# Substitutions in a minibinder against an SH3b domain-containing protein

The surface this binder covers is built mostly from β-strands, with loops at its edges. It presents a tryptophan, an arginine, several small hydrophobic side chains and a number of acidic ones. It belongs to an SH3b domain-containing protein from Pseudomonadota, and the binder is a helical miniprotein of 93 residues. All structures and binding effects described here are computed predictions, not laboratory measurements.

Target sequence: MRKASLRAVLWGAMLFGAALSCQAQEMVSIARATVNMRASPGMDSAVRWELSRHYPLKVLQRQGSWLKVRDFEGDVGWVATRLTSRMPMLIVKADRANIRSGPGTRYRIMAQAQYGDLLKTKERRGRWVNVTLPHNRKSGWVARALVWGW

Starting binder: MSFLEKLENLTGNPQYFKFMLFGGPSSFDEFEKYSSSFSLEAAEKFFKDESDKELEEIFEKNLERAKRKAEGSDSSDYYEDLNKKFEELKKEL

This is the structural model for those sequences.
């Protein structure tokens, strides 16, 4: 029955190949307080998710004034290009992420970020990224493997 | 009153009720293929075989995703209020 197939879809069979060699990794972040991610391009298409300012997205496709995007959880949809920015942003994809005083595990932990927290990218240095915490403006270093975005 | 109807009442809005049941990459598109419109009646037919616990888990997962994506947005207060109501409903079960 069709119900069983939709339940399977809700559990998310994600079939995709990683293209390691060739794709430019274009990313954008949300530039308005609330932006709709839609099922198709156009202001009349159904809204799938609401996204907050600074939320990072990978650009999959460009169609007119719309971007097909994917977020760190694999959700796909369309956003209006004019509502996006090139401001680099990261989102924490690990359950917790230590924000350290320097780029290495030997540096003291200054703060801890949680899954889904937004971080402003300042500088990438190897496997570490210098970030600004949006709410308190303090800077620190997070391991690149714990975050998603650019 | 069915558990689905209780969930609809918590959201107070058909669009948000739909988000909480069908959030995810392709689930909304597949539902749309099988239904011309979304309503409590259509949802009750669609989820006829799901237990209340299964529906609770679906709603909880999608609410967490919605709250996360919209944190700090104009909708943030709505999702926080919805989460509070949902947690209270769970205690009554």
């Amino acid at each position: 029955m069709r119900k069983a197939s939709l339940r399977a879809v809700l559990w998310g069979a994600m079939l995709f190949g990683a293209a390691l060699s060739c794709q430019a990794q274009e990313m954008v972040s949300i530039a308005r307080a609330t932006v709709n991610m839609r099922a198709s391009p156009g202001m009349d298409s159904a809204v799938r998710w609401e996204l907050s300012r600074h939320y990072p997205l990978k650009v999959l496709q460009r169609q007119g004034s719309w971007l097909k995007v994917r977020d760190f959880e694999g959700d796909v949809g369309w956003v209006a290009t004019r509502l996006t920015s090139r401001m680099p942003m990261l989102i924490v994809k690990a359950d917790r992420a230590n924000i350290r005083s320097g780029p290495g595990t030997r540096y003291r932990i200054m703060a801890q970020a949680q899954y889904g927290d937004l971080l402003k990218t300042k500088e990438r240095r190897g496997r570490w990224v210098n970030v600004t915490l949006p709410h308190n403006r303090k800077s620190g270093w997070v391991a690149r493997a714990l975050v998603w975005g650019w | 009153m069915s558990f689905l109807e209780k969930l609809e009442n918590l959201t107070g809005n058909p669009q948000y009720f739909k988000f909480m049941l069908f959030g995810g990459p392709s689930s909304f598109d597949e539902f749309e293929k099988y239904s011309s419109s979304f309503s409590l009646e259509a949802a009750e037919k669609f989820f006829k075989d799901e237990s209340d616990k299964e529906l609770e888990e679906i709603f909880e997962k999608n609410l967490e995703r919605a709250k996360r994506k919209a944190e700090g947005s104009d909708s943030s207060d709505y999702y926080e209020d919805l989460n509070k109501k949902f947690e209270e409903l769970k205690k009554e079960l």

Each round makes one substitution in the reference, meaning the best design so far. The starting binder is the first reference.

## Round 1: S26→M

The S26→M variant is predicted to be a far worse binder than the reference. S26 sits in a binder loop and has no steady contact with the target. With methionine there, the binder can no longer be placed on the target with confidence.

No lost contact explains this. One possibility is that the loop needs a small, polar residue to hold its shape. S26 stays.

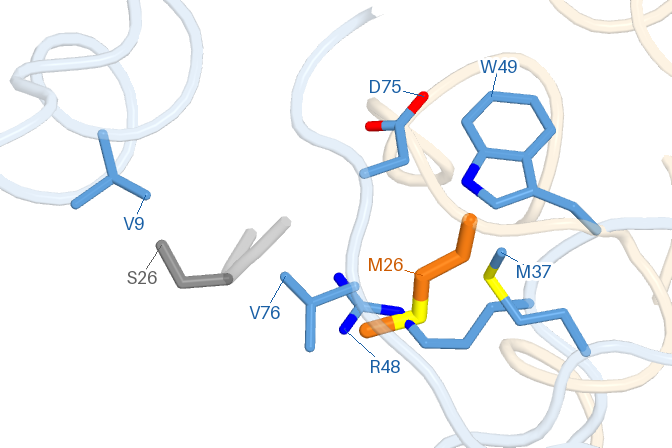
S26→M laid onto the reference pose, with the old side chain in gray, the new one in orange and target residues, including R48, W49, D75 and V76, in blue. In every panel, a dashed line is a polar contact in that particular model; the discussion ignores those that don't recur across predictions.

## Round 2: K18→R

Once K18→R is made, the modelled interaction with the target is strengthened. The lysine, on binder helix 2, has no lasting partner, whereas arginine forms a hydrogen bond to the backbone of target V47.

Both residues are positive, so the benefit probably comes from arginine's longer reach and its broader array of hydrogen bond donors. This variant becomes the reference.

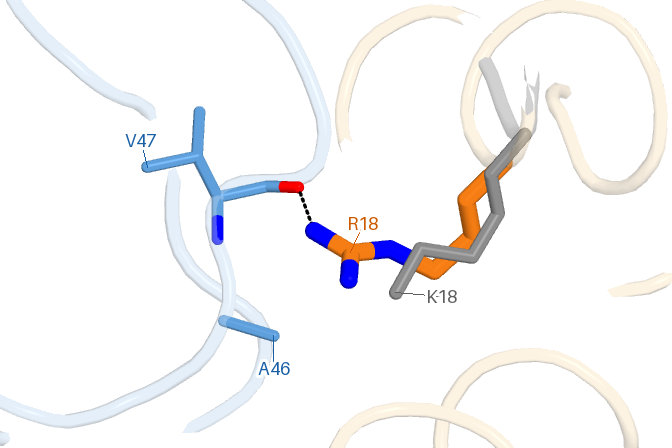
K18→R beside target A46 and V47.

## Round 3: F31→R

F31→R leaves the binder's predicted hold on the target looser than the reference's. From binder helix 3, the phenylalanine rests against target A39, A46 and R48. Arginine makes no consistent contact in its place.

Losing that packing, or bringing a positive charge toward target R48, may contribute, though this variant alone cannot establish either cause. F31 is kept.

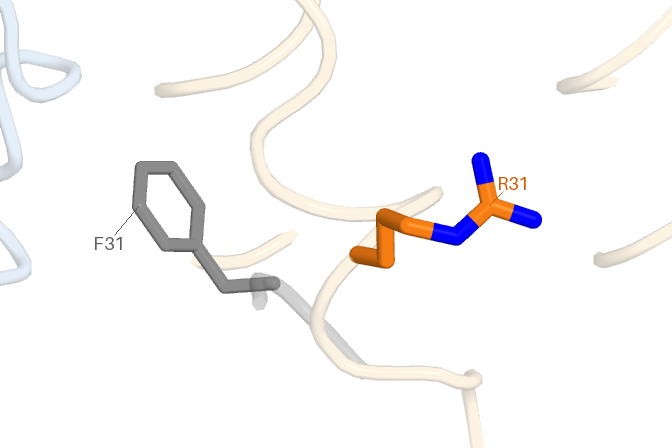
F31→R, with the old binder laid onto the new pose and no target residue near enough to draw.

## Round 4: S73→D

Put simply, S73→D is expected to make this binder stick to the target much less tightly. S73 lies in the binder loop between helices 5 and 6, tucked against target T34 and S52. The aspartate variant yields no reliable bound arrangement.

Aspartate is larger than serine and its charge is costly to take out of water, so it may be a poor fit for a close contact with uncharged residues. The reference is unchanged.

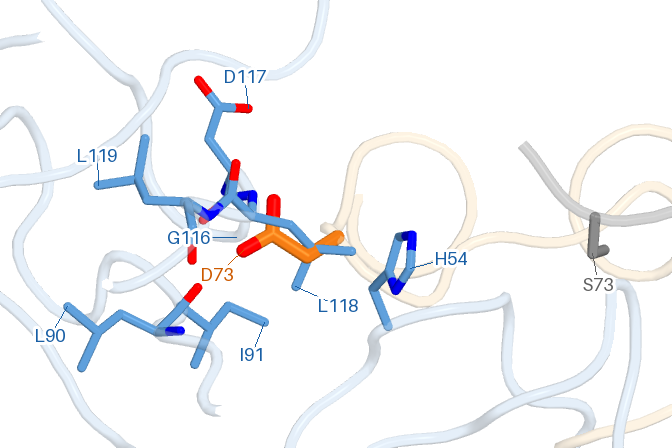
S73→D laid onto the reference pose, with target residues including H54, G116, D117 and L118.

## Round 5: G24→N

Going by the prediction, the G24→N variant may well bind the target about as tightly as the reference. G24, in the loop after binder helix 2, makes a backbone hydrogen bond to target R48. Asparagine shows no persistent contact.

That bond therefore seems dispensable, at least on its own. With no clear gain, the substitution is not carried forward.

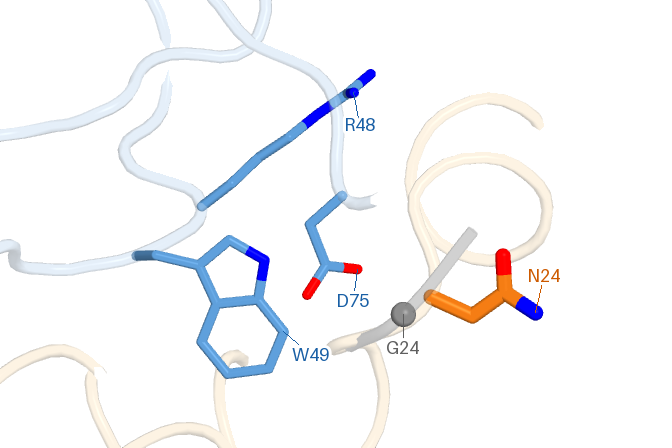
G24→N with target R48, W49 and D75.

## Round 6: E32→W

When E32→W is applied, binding is predicted to weaken sharply. E32, on binder helix 3, only grazes target A39, and the tryptophan variant cannot be confidently positioned on the target.

So faint a contact does not account for the loss. The bulky ring might crowd the target loop around A39, or the binder might depend on the glutamate's charge. E32 remains.

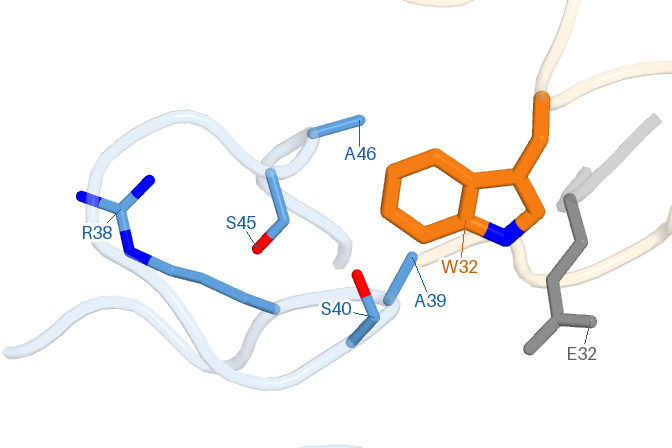
E32→W laid onto the reference pose, with target R38, A39, S40, S45 and A46.

## Round 7: G23→Y

The G23→Y variant is computed to be a worse binder than the reference. G23, at the end of binder helix 2, just brushes target R48 and W49. Tyrosine lies against target R48, W49 and D75, and hydrogen bonds to W49, D75 and the backbone of V76.

These added contacts do not explain the result. Glycine can adopt backbone angles that other residues find costly, often at helix ends, so the tyrosine may gain its contacts at the price of strain. The glycine is retained.

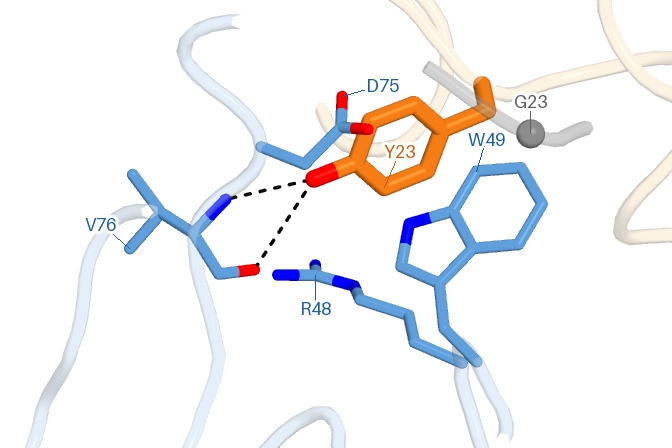
G23→Y with target R48, W49, D75 and V76.

## Round 8: A70→T

Once A70→T is made, the predicted interaction is undermined. Alanine and threonine both touch target E50 from binder helix 5, and the differences appear elsewhere. Binder F19 gains packing with target W49, binder F28 with target A46, and binder K69 adds a backbone hydrogen bond to target S52. Meanwhile, target T34 loses its packing with binder S73 and its backbone hydrogen bond with binder D74, and target E50 loses its hydrogen bond with binder Y79.

The branched threonine plausibly nudges the following loop and helix out of position, costing more than the new contacts return. A70 stays.

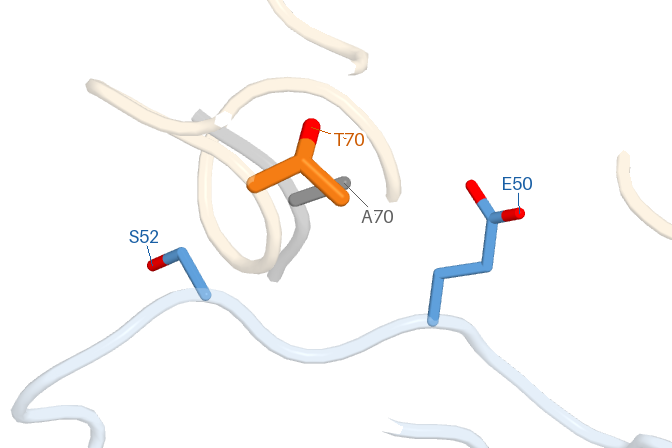
A70→T beside target E50 and S52.

## Round 9: S73→T

S73→T leaves the modelled hold on the target far looser. Where the binder's serine fits against target T34 and S52, threonine gives no trustworthy model of the complex.

Threonine keeps the hydroxyl and adds only a methyl group. Since aspartate also fares badly, the simplest inference is that this loop position has little tolerance for a larger side chain, charged or not. The serine is kept.

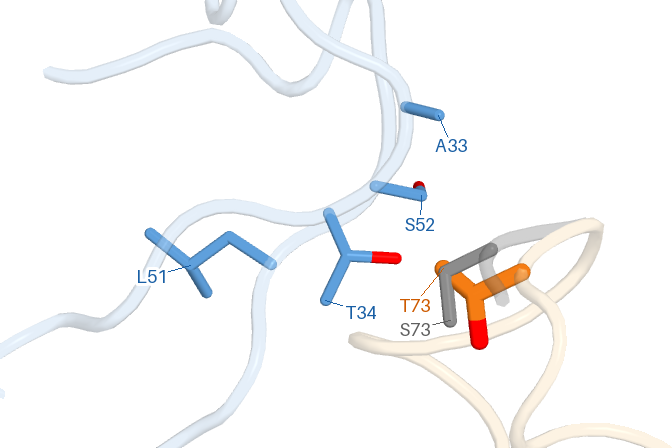
S73→T with target A33, T34, L51 and S52.

## Round 10: K69→E

In short, K69→E is predicted to make the binder stick far less tightly. K69, on binder helix 5, nestles against target W49, L51, Y55 and D75, and forms salt bridges with target D71, E73 and D75. Its backbone also hydrogen bonds to that of target S52. With glutamate, no convincing bound pose emerges.

Lysine suits this pocket because it carries a positive tip on a hydrocarbon stem. Glutamate would put a negative charge among the target's carboxylates, which very likely repel it. K69 remains.

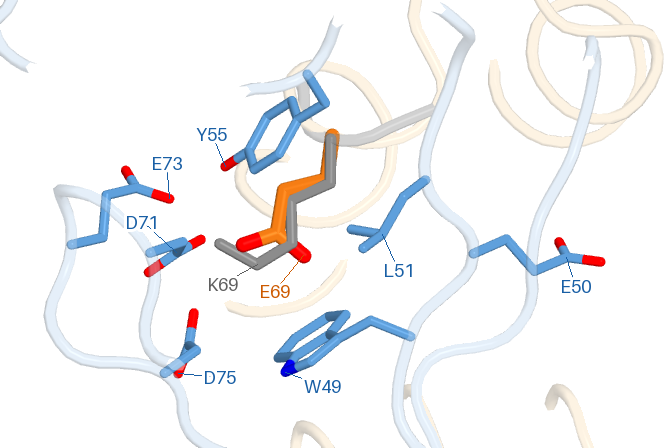
K69→E laid onto the reference pose, with target residues including W49, Y55, D71, E73 and D75.

## Round 11: R65→G

Taken alone, R65→G is expected to give weaker binding than the reference. R65 sits one turn before K69 on binder helix 5, lying against target W49 and forming a salt bridge with target D75. Glycine keeps only a glancing contact with that tryptophan.

The missing packing and charge pairing probably explain the decline, and glycine may also loosen the helix. The arginine stays.

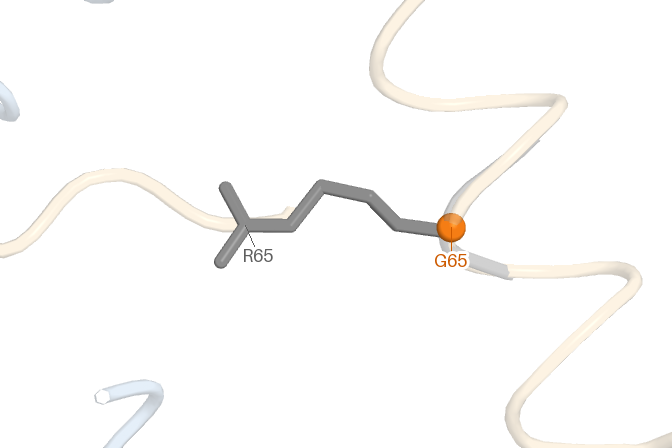
R65→G, with the old binder laid onto the new pose and no target residue close enough to show.

## Round 12: R18→F

With R18→F applied, the computed grip on the target weakens. The arginine on binder helix 2 hydrogen bonds to the backbone of target V47, while phenylalanine finds no stable contact.

Neither lysine nor phenylalanine makes that bond, and both rank below arginine. This suggests that its particular polar reach matters more than charge or bulk alone. R18 is kept.

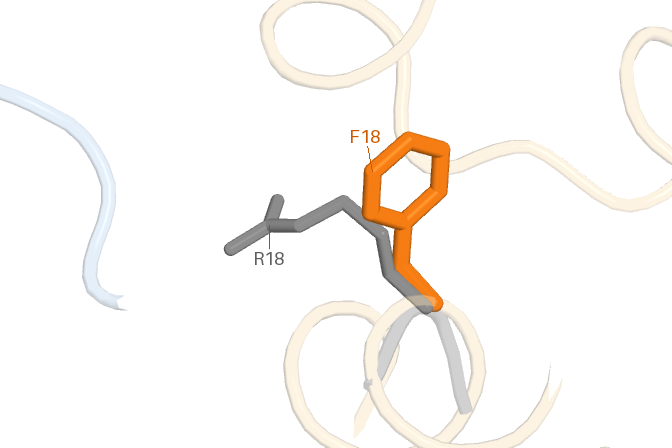
R18→F, with the old binder laid onto the new pose and no target residue within drawing range.

## Round 13: F19→I

The F19→I variant is predicted to be a better binder than the reference. On binder helix 2, phenylalanine leans on target V47 and R48, whereas isoleucine meets target W49. In addition, binder G23 gains a backbone hydrogen bond to target R48, and binder N62 comes to rest on target W49.

The smaller side chain, still hydrophobic, may let the binder settle more closely around the tryptophan. This variant, carrying both R18 and I19, becomes the reference.

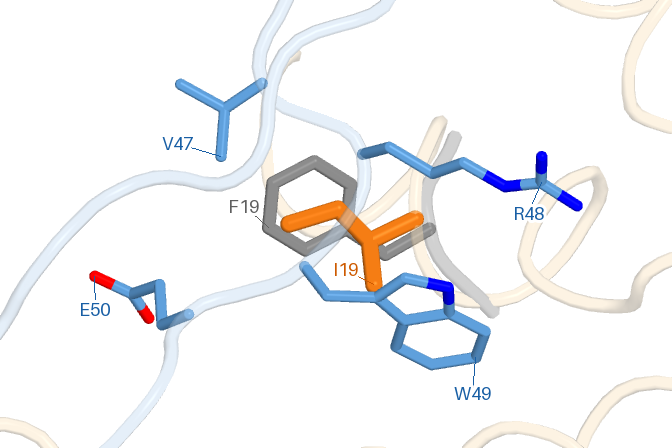
F19→I with target V47, R48, W49 and E50.

## Round 14: K69→Y

Once K69→Y is made, the modelled interaction is severely undermined. Tyrosine preserves the packing with target W49, L51 and Y55 and the backbone hydrogen bonds with target S52. However, the salt bridges to target D71, E73 and D75 become ordinary hydrogen bonds, and packing with D75 disappears. Binder R68 also loses touch with target G116, as does binder A70 with target E50.

Together with the glutamate result, this implies that the pocket needs a positive charge, and that filling it with a neutral donor is not enough. The lysine is retained.

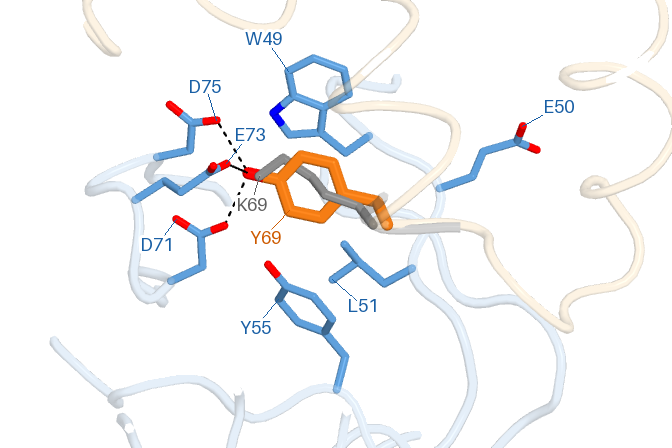
K69→Y among target residues including W49, L51, Y55, D71, E73 and D75.

## Round 15: F31→K

F31→K leaves the predicted hold on the target about as it was. In the current reference, this helix 3 phenylalanine contacts target A39, A46, V47 and R48, and lysine keeps none of those contacts. Binder G23 and G24 also lose their backbone hydrogen bonds to target R48, while binder Y34 gains packing with target A46.

This qualifies round 3. Lysine and arginine both remove the ring and add a positive charge, so those changes alone cannot explain arginine's poorer result. Binder Y34 may compensate here, but the contacts do not settle the matter. F31 stays.

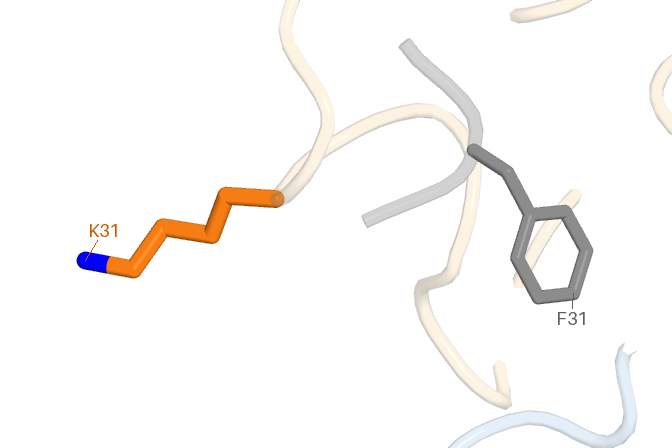
F31→K, with the old binder laid onto the new pose and no target residue near enough to appear.

## Round 16: Y79→R

When Y79→R is applied, binding is expected to weaken greatly. The tyrosine on binder helix 6 hydrogen bonds to target E50, and arginine replaces that bond with a salt bridge. Elsewhere, binder G24 loses its backbone hydrogen bond to target R48, binder F28 its packing with target V76, and binder D74 a hydrogen bond to target T34.

These scattered losses suggest that the binder shifts as a whole, perhaps because the rigid ring supports it in a way that flexible arginine cannot. Y79 is kept.

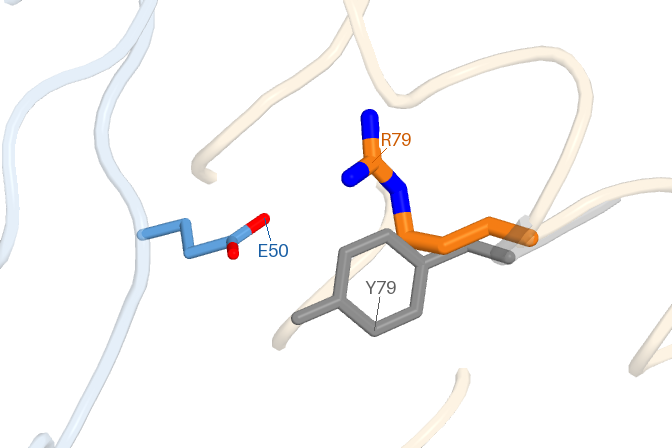
Y79→R beside target E50.

## The design with K18→R and F19→I

The best design overall carries K18→R and F19→I, and it is predicted to bind far better than the start, with a confidently modelled interface.

Final binder: MSFLEKLENLTGNPQYFRIMLFGGPSSFDEFEKYSSSFSLEAAEKFFKDESDKELEEIFEKNLERAKRKAEGSDSSDYYEDLNKKFEELKKEL

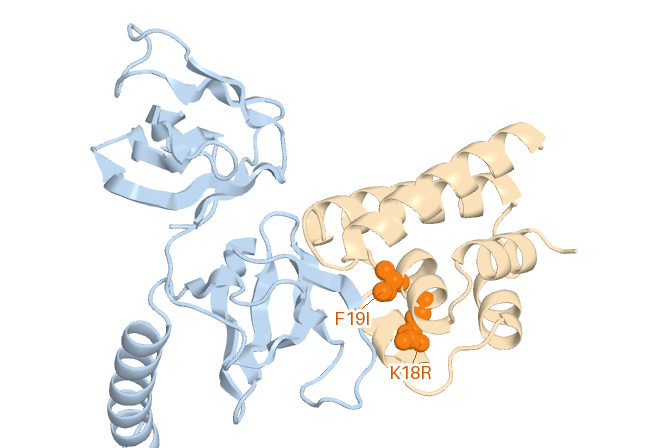
The whole final complex, with the target in pale blue, the binder in pale orange and the side chains from K18→R and F19→I as orange spheres.

## What this target wants from a binder

The predictions favor a lysine at binder position 69, reaching past target W49, L51 and Y55 to the target's acidic cluster of D71, E73 and D75. Arginine at binder position 65 supports it by covering target W49 and pairing with target D75. Binder R68 pairs with target E73, although no substitution tests its importance.

On binder helix 2, they favor isoleucine at position 19, against target W49, and arginine at position 18. That arginine bonds to the backbone of target V47 when introduced but rests on target A46 in the final model, so its exact contact is less certain. Near target T34, E50 and S52, the preferred binder residues are a small alanine at 70, serine at 73 and a hydrogen bonding tyrosine at 79. There is some latitude at binder position 24, which accepts asparagine, and at 31, which accepts lysine though not arginine.

The predictions disfavor removing or reversing the charge at binder position 69, stripping the side chain from 65, and placing the larger residues tried here at 23, 26, 32, 70 and 73. Extra contacts or a new salt bridge do not guarantee better predicted binding, so each substitution is best judged by its effect on the whole interface.